Scientist: Our target is the protein component of ribonuclease P, the enzyme that trims precursor tRNAs. The site spans helices and strands, with hydrophobic residues bordered by arginines and lysines.

Target: MRHLWVQGRRLRKRADFQILLSEGKSWANRLLVLRARPNGMSTSRVGFSISKRVGNSVIRNRVKRRLREVVRQADLQNGWDLVFVARGPAAQADFQQAQGAAYELLRRARVLCDDRKESE

Starting minibinder: MEDFNGEVKLPKELVNIIYKVEEKVIKEKLYDNEKVIIDMLKEELKDMPEENKKLFWEFGLDMLELLIEAYKEE

A model of the two together, with the target as the first chain:
């Protein structure tokens, strides 16, 4: 069976971020904020923003790479545009803590394949 | 910090401020002048309720930065 996230894409275009900002919904916890909207496409796209409160550029790049790996492992539904914002405490989070925080928000937004099945 | 049931609502007024400042920053090529951008945002927010100001600095600023970075990569 083909893995749904095998060809994950980056959300990069300014116009797409503008639509996400105007039409999306957000969820937050101590480590992260997730903003999400349906995109009407056959694939999902993910963007990342690392708050300046996280630290200097070295720390922020480390946190960004960690979040990318967390999301790469997630079994996301197709058809979603997502942005994660890492908040200050994310600088201190290990992989498992970041994964738990991200999954909590993905579940609340109902964008995991498991959540879709249970919700419907 | 806002620890509610996980949903955060960004009021349309804050979204409009983000667009307004984004457009000006791009048009006037101010995207590398963080102090000027912050000062513009403080002026736009000055009459807003404190909870909206807090929400903007916690979330809205990062959205503005994403938009500016995306423009620069295009």
């Amino acid at each position: 069976m083909r893995h749904l996230w095998v060809q994950g894409r980056r959300l990069r275009k300014r116009a797409d971020f503008q639509i996400l900002l105007s039409e999306g919904k957000s969820w937050a916890n101590r480590l992260l904020v997730l903003r999400a909207r349906p995109n009407g496409m056959s694939t999902s796209r993910v963007g990342f923003s690392i708050s300046k409160r996280v630290g200097n550029s070295v720390i922020r790049n480390r946190v960004k790479r960690r979040l990318r790996e967390v999301v790469r492992q997630a079994d996301l539904q197709n058809g979603w545009d997502l942005v994660f914002v890492a908040r200050g405490p994310a600088a201190q989070a290990d992989f498992q803590q970041a994964q738990g925080a991200a999954y909590e928000l993905l579940r609340r937004a109902r964008v995991l394949c498991d959540d879709r099945k249970e919700s419907e | 910090m806002e620890d509610f049931n996980g949903e955060v609502k960004l009021p349309k007024e804050l979204v409009n401020i983000i667009y307004k400042v984004e457009e000006k920053v791009i048009k006037e090529k101010l995207y590398d002048n963080e102090k000027v951008i912050i000062d513009m945002l403080k002026e736009e927010l000055k009459d807003m309720p404190e909870e909206n100001k807090k929400l903007f600095w916690e979330f809205g600023l990062d959205m503005l930065e994403l938009l500016i970075e995306a423009y620069k990569e295009e």

Colleague: These structures and outcomes all come from prediction, with no binding measured. The binder's first and third helices cover the target's Phe17, Leu21, Val83 and Val85, while its N-terminal loop pairs with the target strand at Ser26.

Scientist: Can I order arginine in place of Tyr19 without worrying about losing binding?

Colleague: Yes, predicted binding improves greatly. In the first helix, arginine keeps tyrosine's packing against the target's Gln18 and Leu21 but loses its hydrogen bond to the Gln18 backbone. Binder Glu7 gains contact with target Lys25, and binder Gly6 releases target Ala28. These contacts don't explain so large a gain. This candidate becomes the parent sequence.

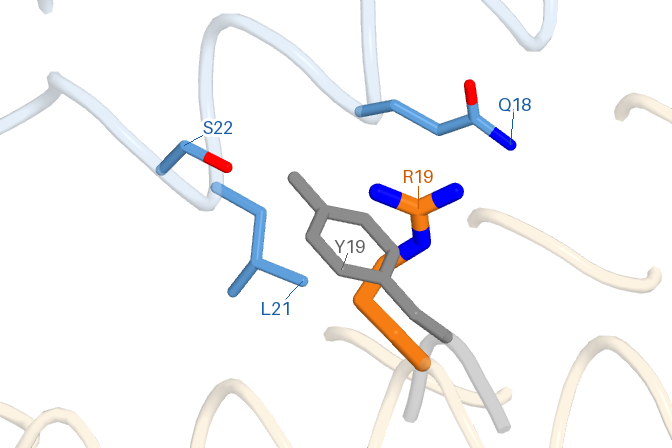
Arginine (orange) in place of Tyr19 (gray), with target Gln18, Leu21 and Ser22 in blue. The close-ups each come from a single predicted structure, whose polar contacts are dashed; a bond that most other predictions lack is treated as absent in the text.

Scientist: Rate tyrosine in place of Phe4 as a modification.

Colleague: Beneficial, by the prediction. Either loop residue makes a backbone hydrogen bond to target Arg108. Binder Gly6 now bonds there too, and binder Glu65 meets target Lys52, so the benefit may be indirect. The parent sequence now carries Tyr4 and Arg19.

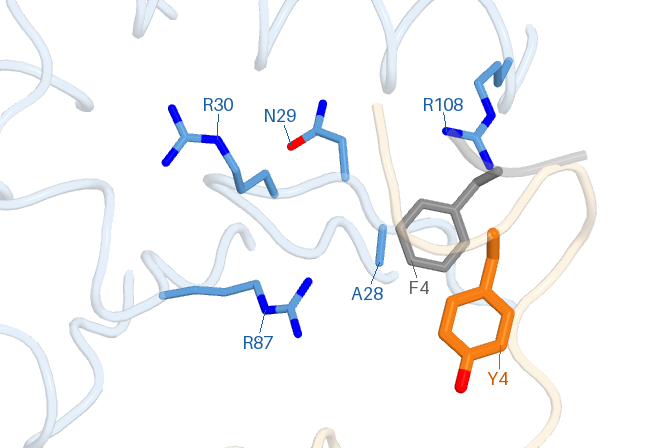
Tyrosine in place of Phe4, near target Arg87 and Arg108.

Scientist: Characterise the outcome of tyrosine in place of Asp3.

Colleague: Essentially unchanged predicted binding. Aspartate has no stable partner, whereas tyrosine lies against the target's Arg30, Arg87 and Pro89. The loop trades old contacts for new ones, apparently without net benefit, so Asp3 stays.

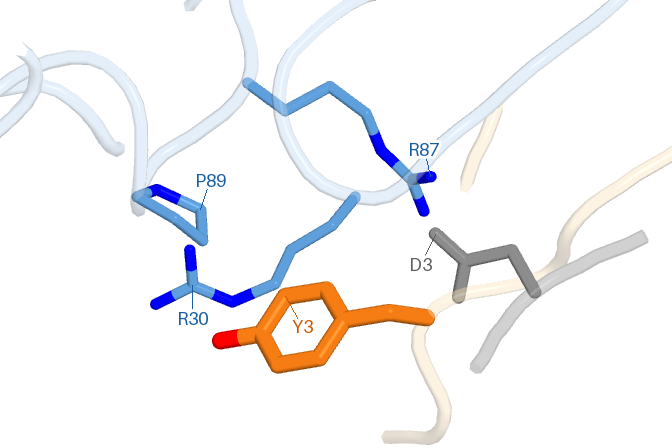
Tyrosine in place of Asp3, old binder overlaid on the new pose, with target Arg30, Arg87 and Pro89.

Scientist: Is serine in place of Pro49 a neutral change?

Colleague: Yes, it's predicted to be neutral. Neither residue engages the target from this loop, and the parent sequence stands.

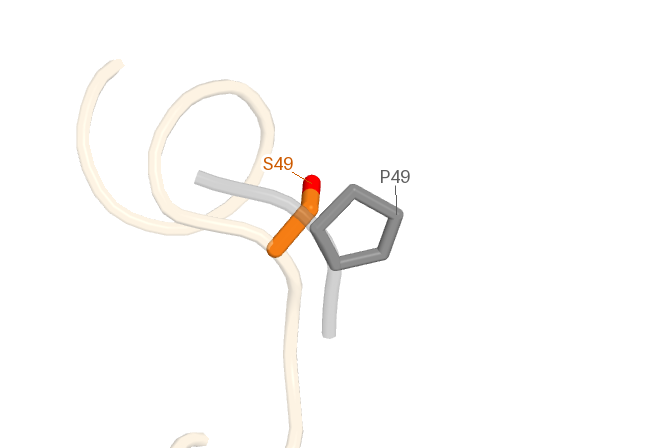
Serine in place of Pro49, with no target residue close enough to show.

Scientist: Assess whether phenylalanine in place of Glu7 damages binding.

Colleague: It does; predicted binding suffers. The ring keeps glutamate's contact with target Lys25 and adds Trp27, but binder Val8 stops packing against target Ser26 and Trp27, and binder Gly6 releases target Arg108. An aromatic here may unsettle the loop, and it removes a charge suited to lysine. Glu7 stays.

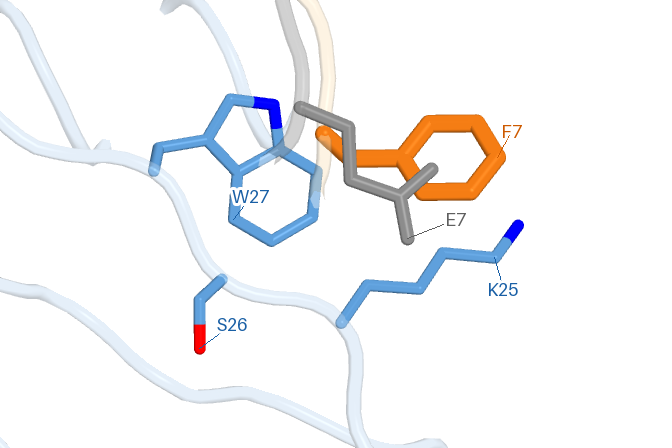
Phenylalanine in place of Glu7, beside target Lys25, Ser26 and Trp27.

Scientist: If we put asparagine in place of Glu73, do we lose affinity?

Colleague: No, predicted affinity is kept. At this end of the third helix, neither side chain holds on to the target. The replacement isn't adopted.

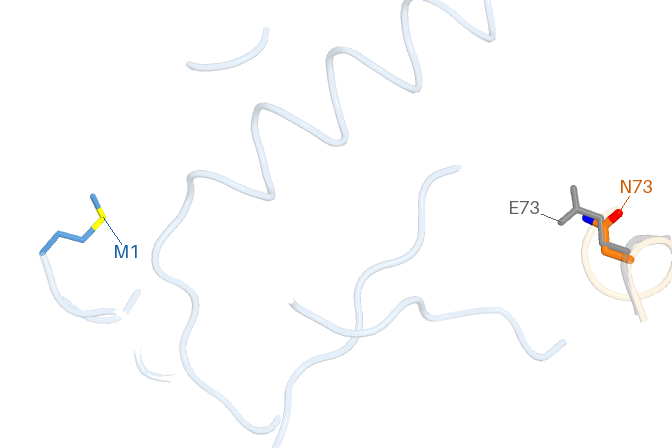
Asparagine in place of Glu73, near target Met1.

Scientist: Can I safely order proline in place of Asp62?

Colleague: Yes, binding is expected to hold steady. In the third helix, aspartate hydrogen-bonds to target Ser51 and pairs with Arg53. Proline gives up both, keeps the packing on target Val85 and gains a backbone hydrogen bond to Ser49. Binder Glu34 and Glu58 form salt bridges with target Lys52 and Arg53 respectively, perhaps compensating. The parent sequence keeps Asp62.

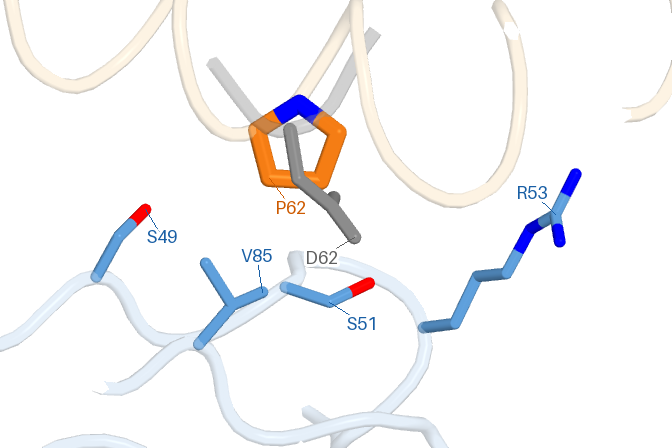
Proline in place of Asp62, with target Ser49, Ser51, Arg53 and Val85.

Scientist: How would you rate glutamine in place of Met1?

Colleague: Neutral, most likely, going by the model. Neither residue at the binder's tip finds a lasting partner, so we keep methionine.

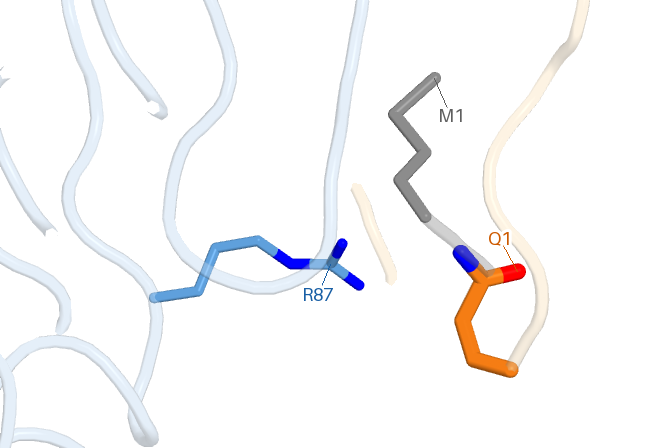
Glutamine in place of Met1, old binder overlaid on the new pose, near target Arg87.

Scientist: Characterise tyrosine in place of Met1.

Colleague: Predicted binding is about the same. Unlike methionine, tyrosine rests on the target's Arg87, Gly88 and Pro89, but contacts from a presumably mobile terminus may be worth little. It isn't carried forward.

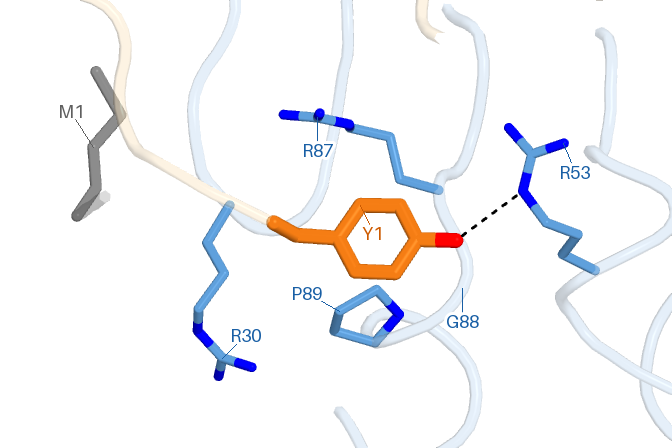
Tyrosine in place of Met1, beside target Arg87, Gly88 and Pro89.

Scientist: Is it neutral to combine phenylalanine in place of Met1, tyrosine in place of Glu7, phenylalanine in place of Tyr71 and lysine in place of Glu74?

Colleague: No, it's predicted to be severely detrimental. Position 1 stays unengaged. Tyr7 adds target Trp27 while binder Val8 loses its packing, as with Phe7. At the other end, Phe71 only grazes target Arg14, where tyrosine packed, and Lys74 loses glutamate's bond to that residue's backbone. Lysine may also be repelled there, but no single replacement can be blamed. We keep none.

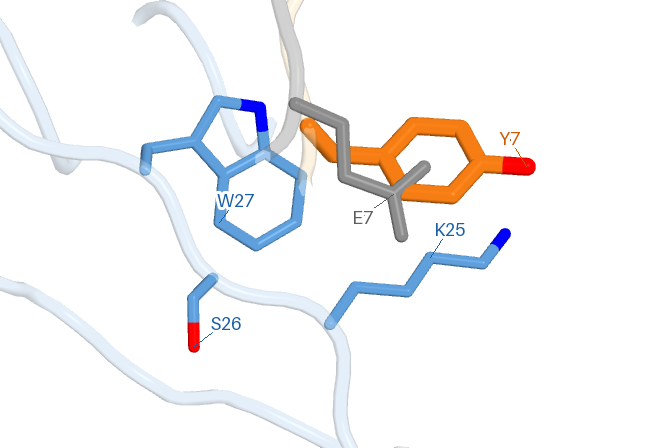
Tyrosine in place of Glu7, with target Lys25, Ser26 and Trp27.

Scientist: Assess whether binding is damaged by asparagine in place of Asp3, leucine in place of Gly6, glutamate in place of Val8 and lysine in place of Leu30, together.

Colleague: It is; predicted binding suffers badly. Asn3 picks up target Asn29 and Arg30, and position 30 of the binder remains out of contact. Leu6 loses glycine's bond to target Arg108, while Glu8 loses valine's backbone pairing with target Ser26 and its packing on Ser26 and Trp27. Disrupted strand pairing is a plausible cause, though it isn't isolated. The parent sequence stands.

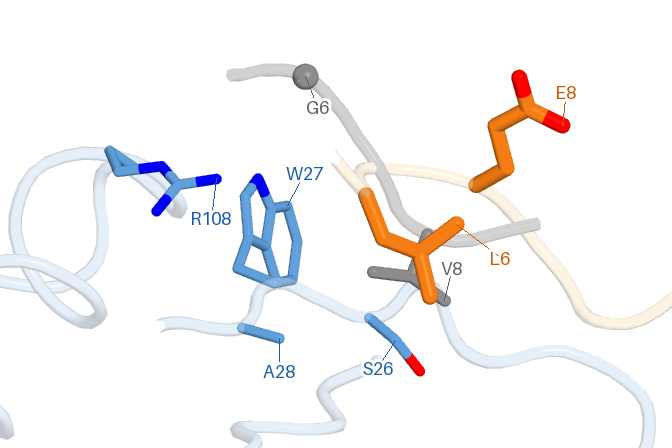
Glutamate in place of Val8 and leucine in place of Gly6, with target Ser26, Trp27, Ala28 and Arg108.

Scientist: Do we lose affinity with tyrosine in place of Glu7, threonine in place of Val15, glycine in place of Glu22 and isoleucine in place of Glu65?

Colleague: Yes, predicted affinity falls sharply. The model can't place this candidate reliably, so its contacts are unknown. In the parent sequence, Glu7 touches target Lys25, Val15 covers target Leu21, Glu22 bonds to target Arg14 and Gln18, and Glu65 engages target Lys52 and Arg53. Stripping acids from beside a basic surface could hurt, as could glycine in a helix. The set is dropped.

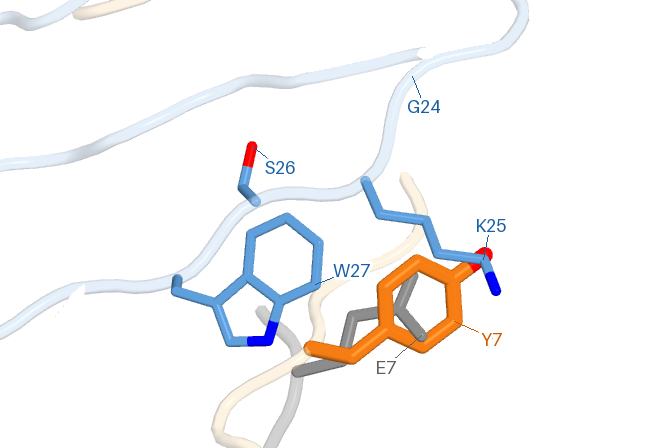
Tyrosine in place of Glu7, near target Lys25, Ser26 and Trp27.

Scientist: Can I order phenylalanine in place of Glu74 without losing binding?

Colleague: No, expect a steep drop. The terminal glutamate hydrogen-bonds to the backbone of target Arg14. Phenylalanine's ring cannot, and lies against target Arg12 instead, while binder Ala70 loses contact with Arg14. This basic corner seems to prefer an acid, consistent with the Lys74 candidate. Glu74 stays.

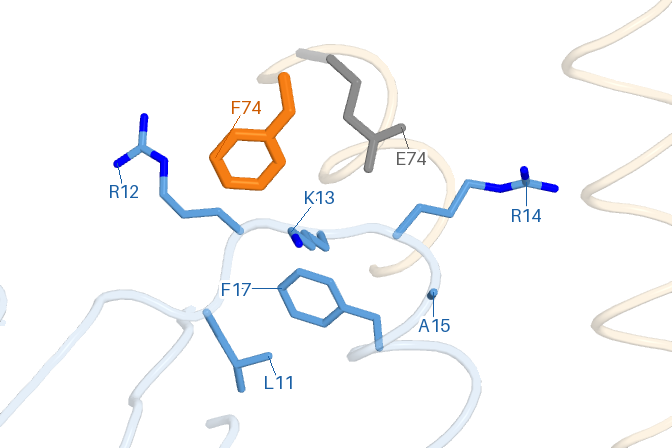
Phenylalanine in place of Glu74, with target Arg12, Arg14 and Phe17.

Scientist: Rate isoleucine in place of Asp3.

Colleague: Most likely neutral, the model suggests. Like aspartate, isoleucine makes no persistent contact from this loop position. The parent sequence is unchanged.

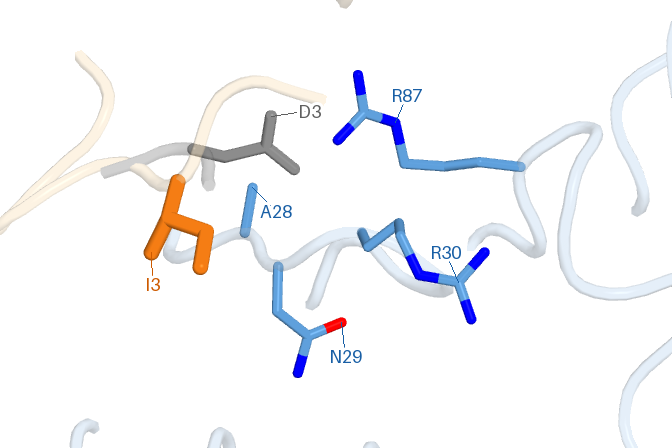
Isoleucine in place of Asp3, near target Asn29, Arg30 and Arg87.

Scientist: What is the binding outcome of serine in place of Leu66?

Colleague: Impaired binding, as modelled. Leucine reaches from the third helix to the target's Phe17, Ser49 and Val83. Serine offers only a hydrogen bond to Ser49, and binder Met63 loses target Arg35. A small polar group probably leaves the hydrophobic patch poorly covered, so we retain leucine.

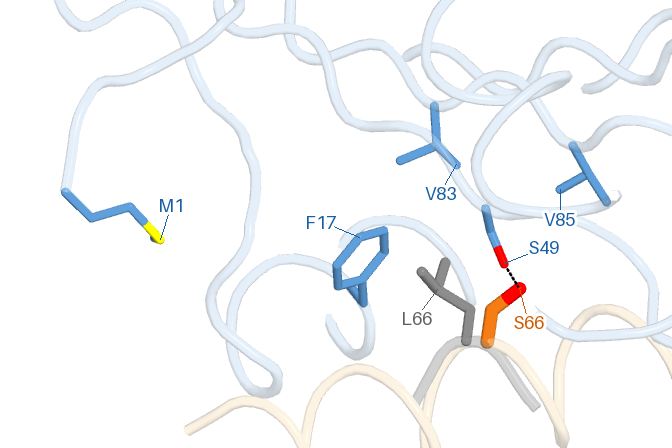
Serine in place of Leu66, with target Phe17, Ser49 and Val83.

Scientist: Is alanine in place of Ile18 neutral?

Colleague: No, it's predicted to be detrimental. Isoleucine in the first helix packs against target Leu21, which alanine scarcely reaches. Binder Glu7 gains a salt bridge to target Lys25, but other contacts go, and the lost hydrophobic bulk seems to matter more. Ile18 stays.

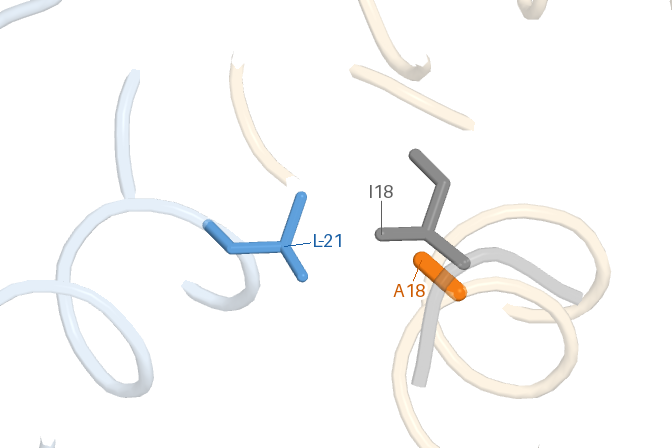
Alanine in place of Ile18, beside target Leu21.

Scientist: Does lysine in place of Glu2 damage binding?

Colleague: It doesn't; predicted binding is stable. Glutamate just brushes target Arg30, and lysine is similarly loose near Asn29, Arg30 and Arg87, which may be why reversing the charge matters so little. We keep Glu2.

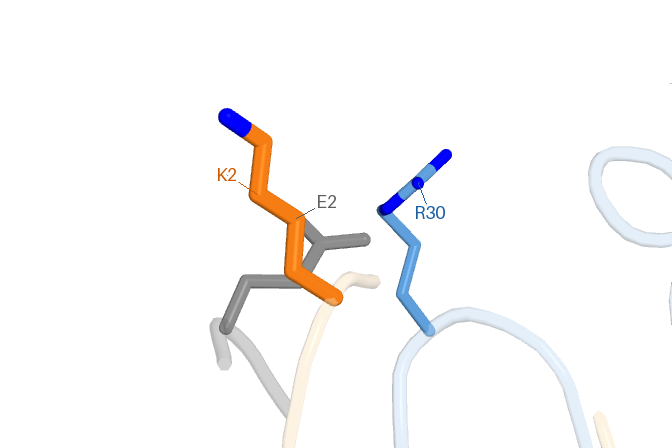
Lysine in place of Glu2, near target Arg30.

Scientist: If we combine aspartate in place of Glu23, glutamate in place of Tyr31, proline in place of Asp62 and valine in place of Leu66, do we lose affinity?

Colleague: No, we're predicted to gain it. Binder positions 23 and 31 have no regular target partner before or after. Pro62 sheds aspartate's polar contacts but stays on target Val85. Val66 lets go of target Ser49 yet, unlike serine, still covers Phe17 and Val83. The pose shifts, and binder Glu7 pairs with target Lys25 as the loop rearranges. Proline alone is neutral and the others aren't isolated, so the credit belongs to the combination, which becomes the parent sequence.

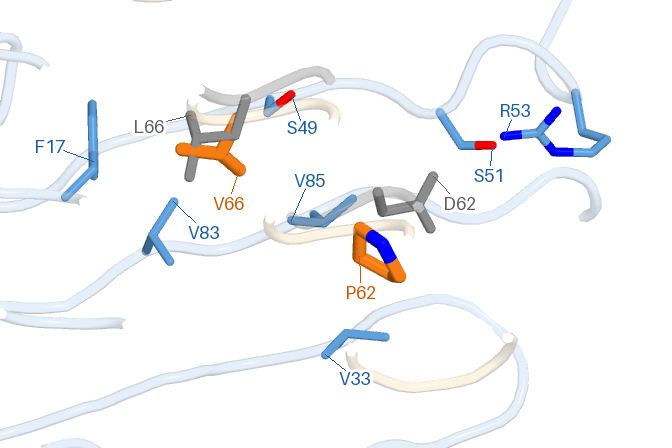
Valine in place of Leu66 and proline in place of Asp62, with target Phe17, Ser49, Val83 and Val85.

Scientist: Which design comes out best overall?

Colleague: That one, carrying Tyr4, Arg19, Asp23, Glu31, Pro62 and Val66. Its interface is confidently modelled, and its predicted binding far exceeds the starting design's.

Final sequence: MEDYNGEVKLPKELVNIIRKVEDKVIKEKLEDNEKVIIDMLKEELKDMPEENKKLFWEFGLPMLEVLIEAYKEE

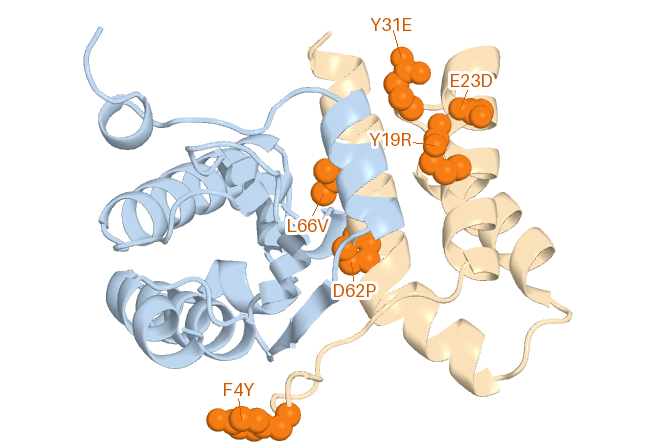
The final complex, target pale blue and binder pale orange, with side chains that differ from the start as orange spheres.

Scientist: So what does this target want from a binder?

Colleague: The predictions favor a hydrophobic center with acidic edges. Binder Val15, Ile18 and Met63 cover target Leu21, while Val66, Leu67 and Ala70 cover target Phe17. Keep bulk at position 18 and a nonpolar side chain at 66. Arginine is favored over tyrosine at 19, and tyrosine over phenylalanine at 4, though the reasons are unclear.

Around that center, binder Glu22 and Glu74 pair with target Arg14, Glu7 with target Lys25, Glu34 with target Arg53, Glu58 with target Arg87, and Glu69 with target Lys64. Not every acid is needed, since Asp62 can give way to proline. Preserve binder Val8's backbone pairing with target Ser26.

The predictions argue against aromatics at binder positions 7 and 74, alanine at 18 and serine at 66, and they show little to gain from extra contacts at the binder's N-terminal tip.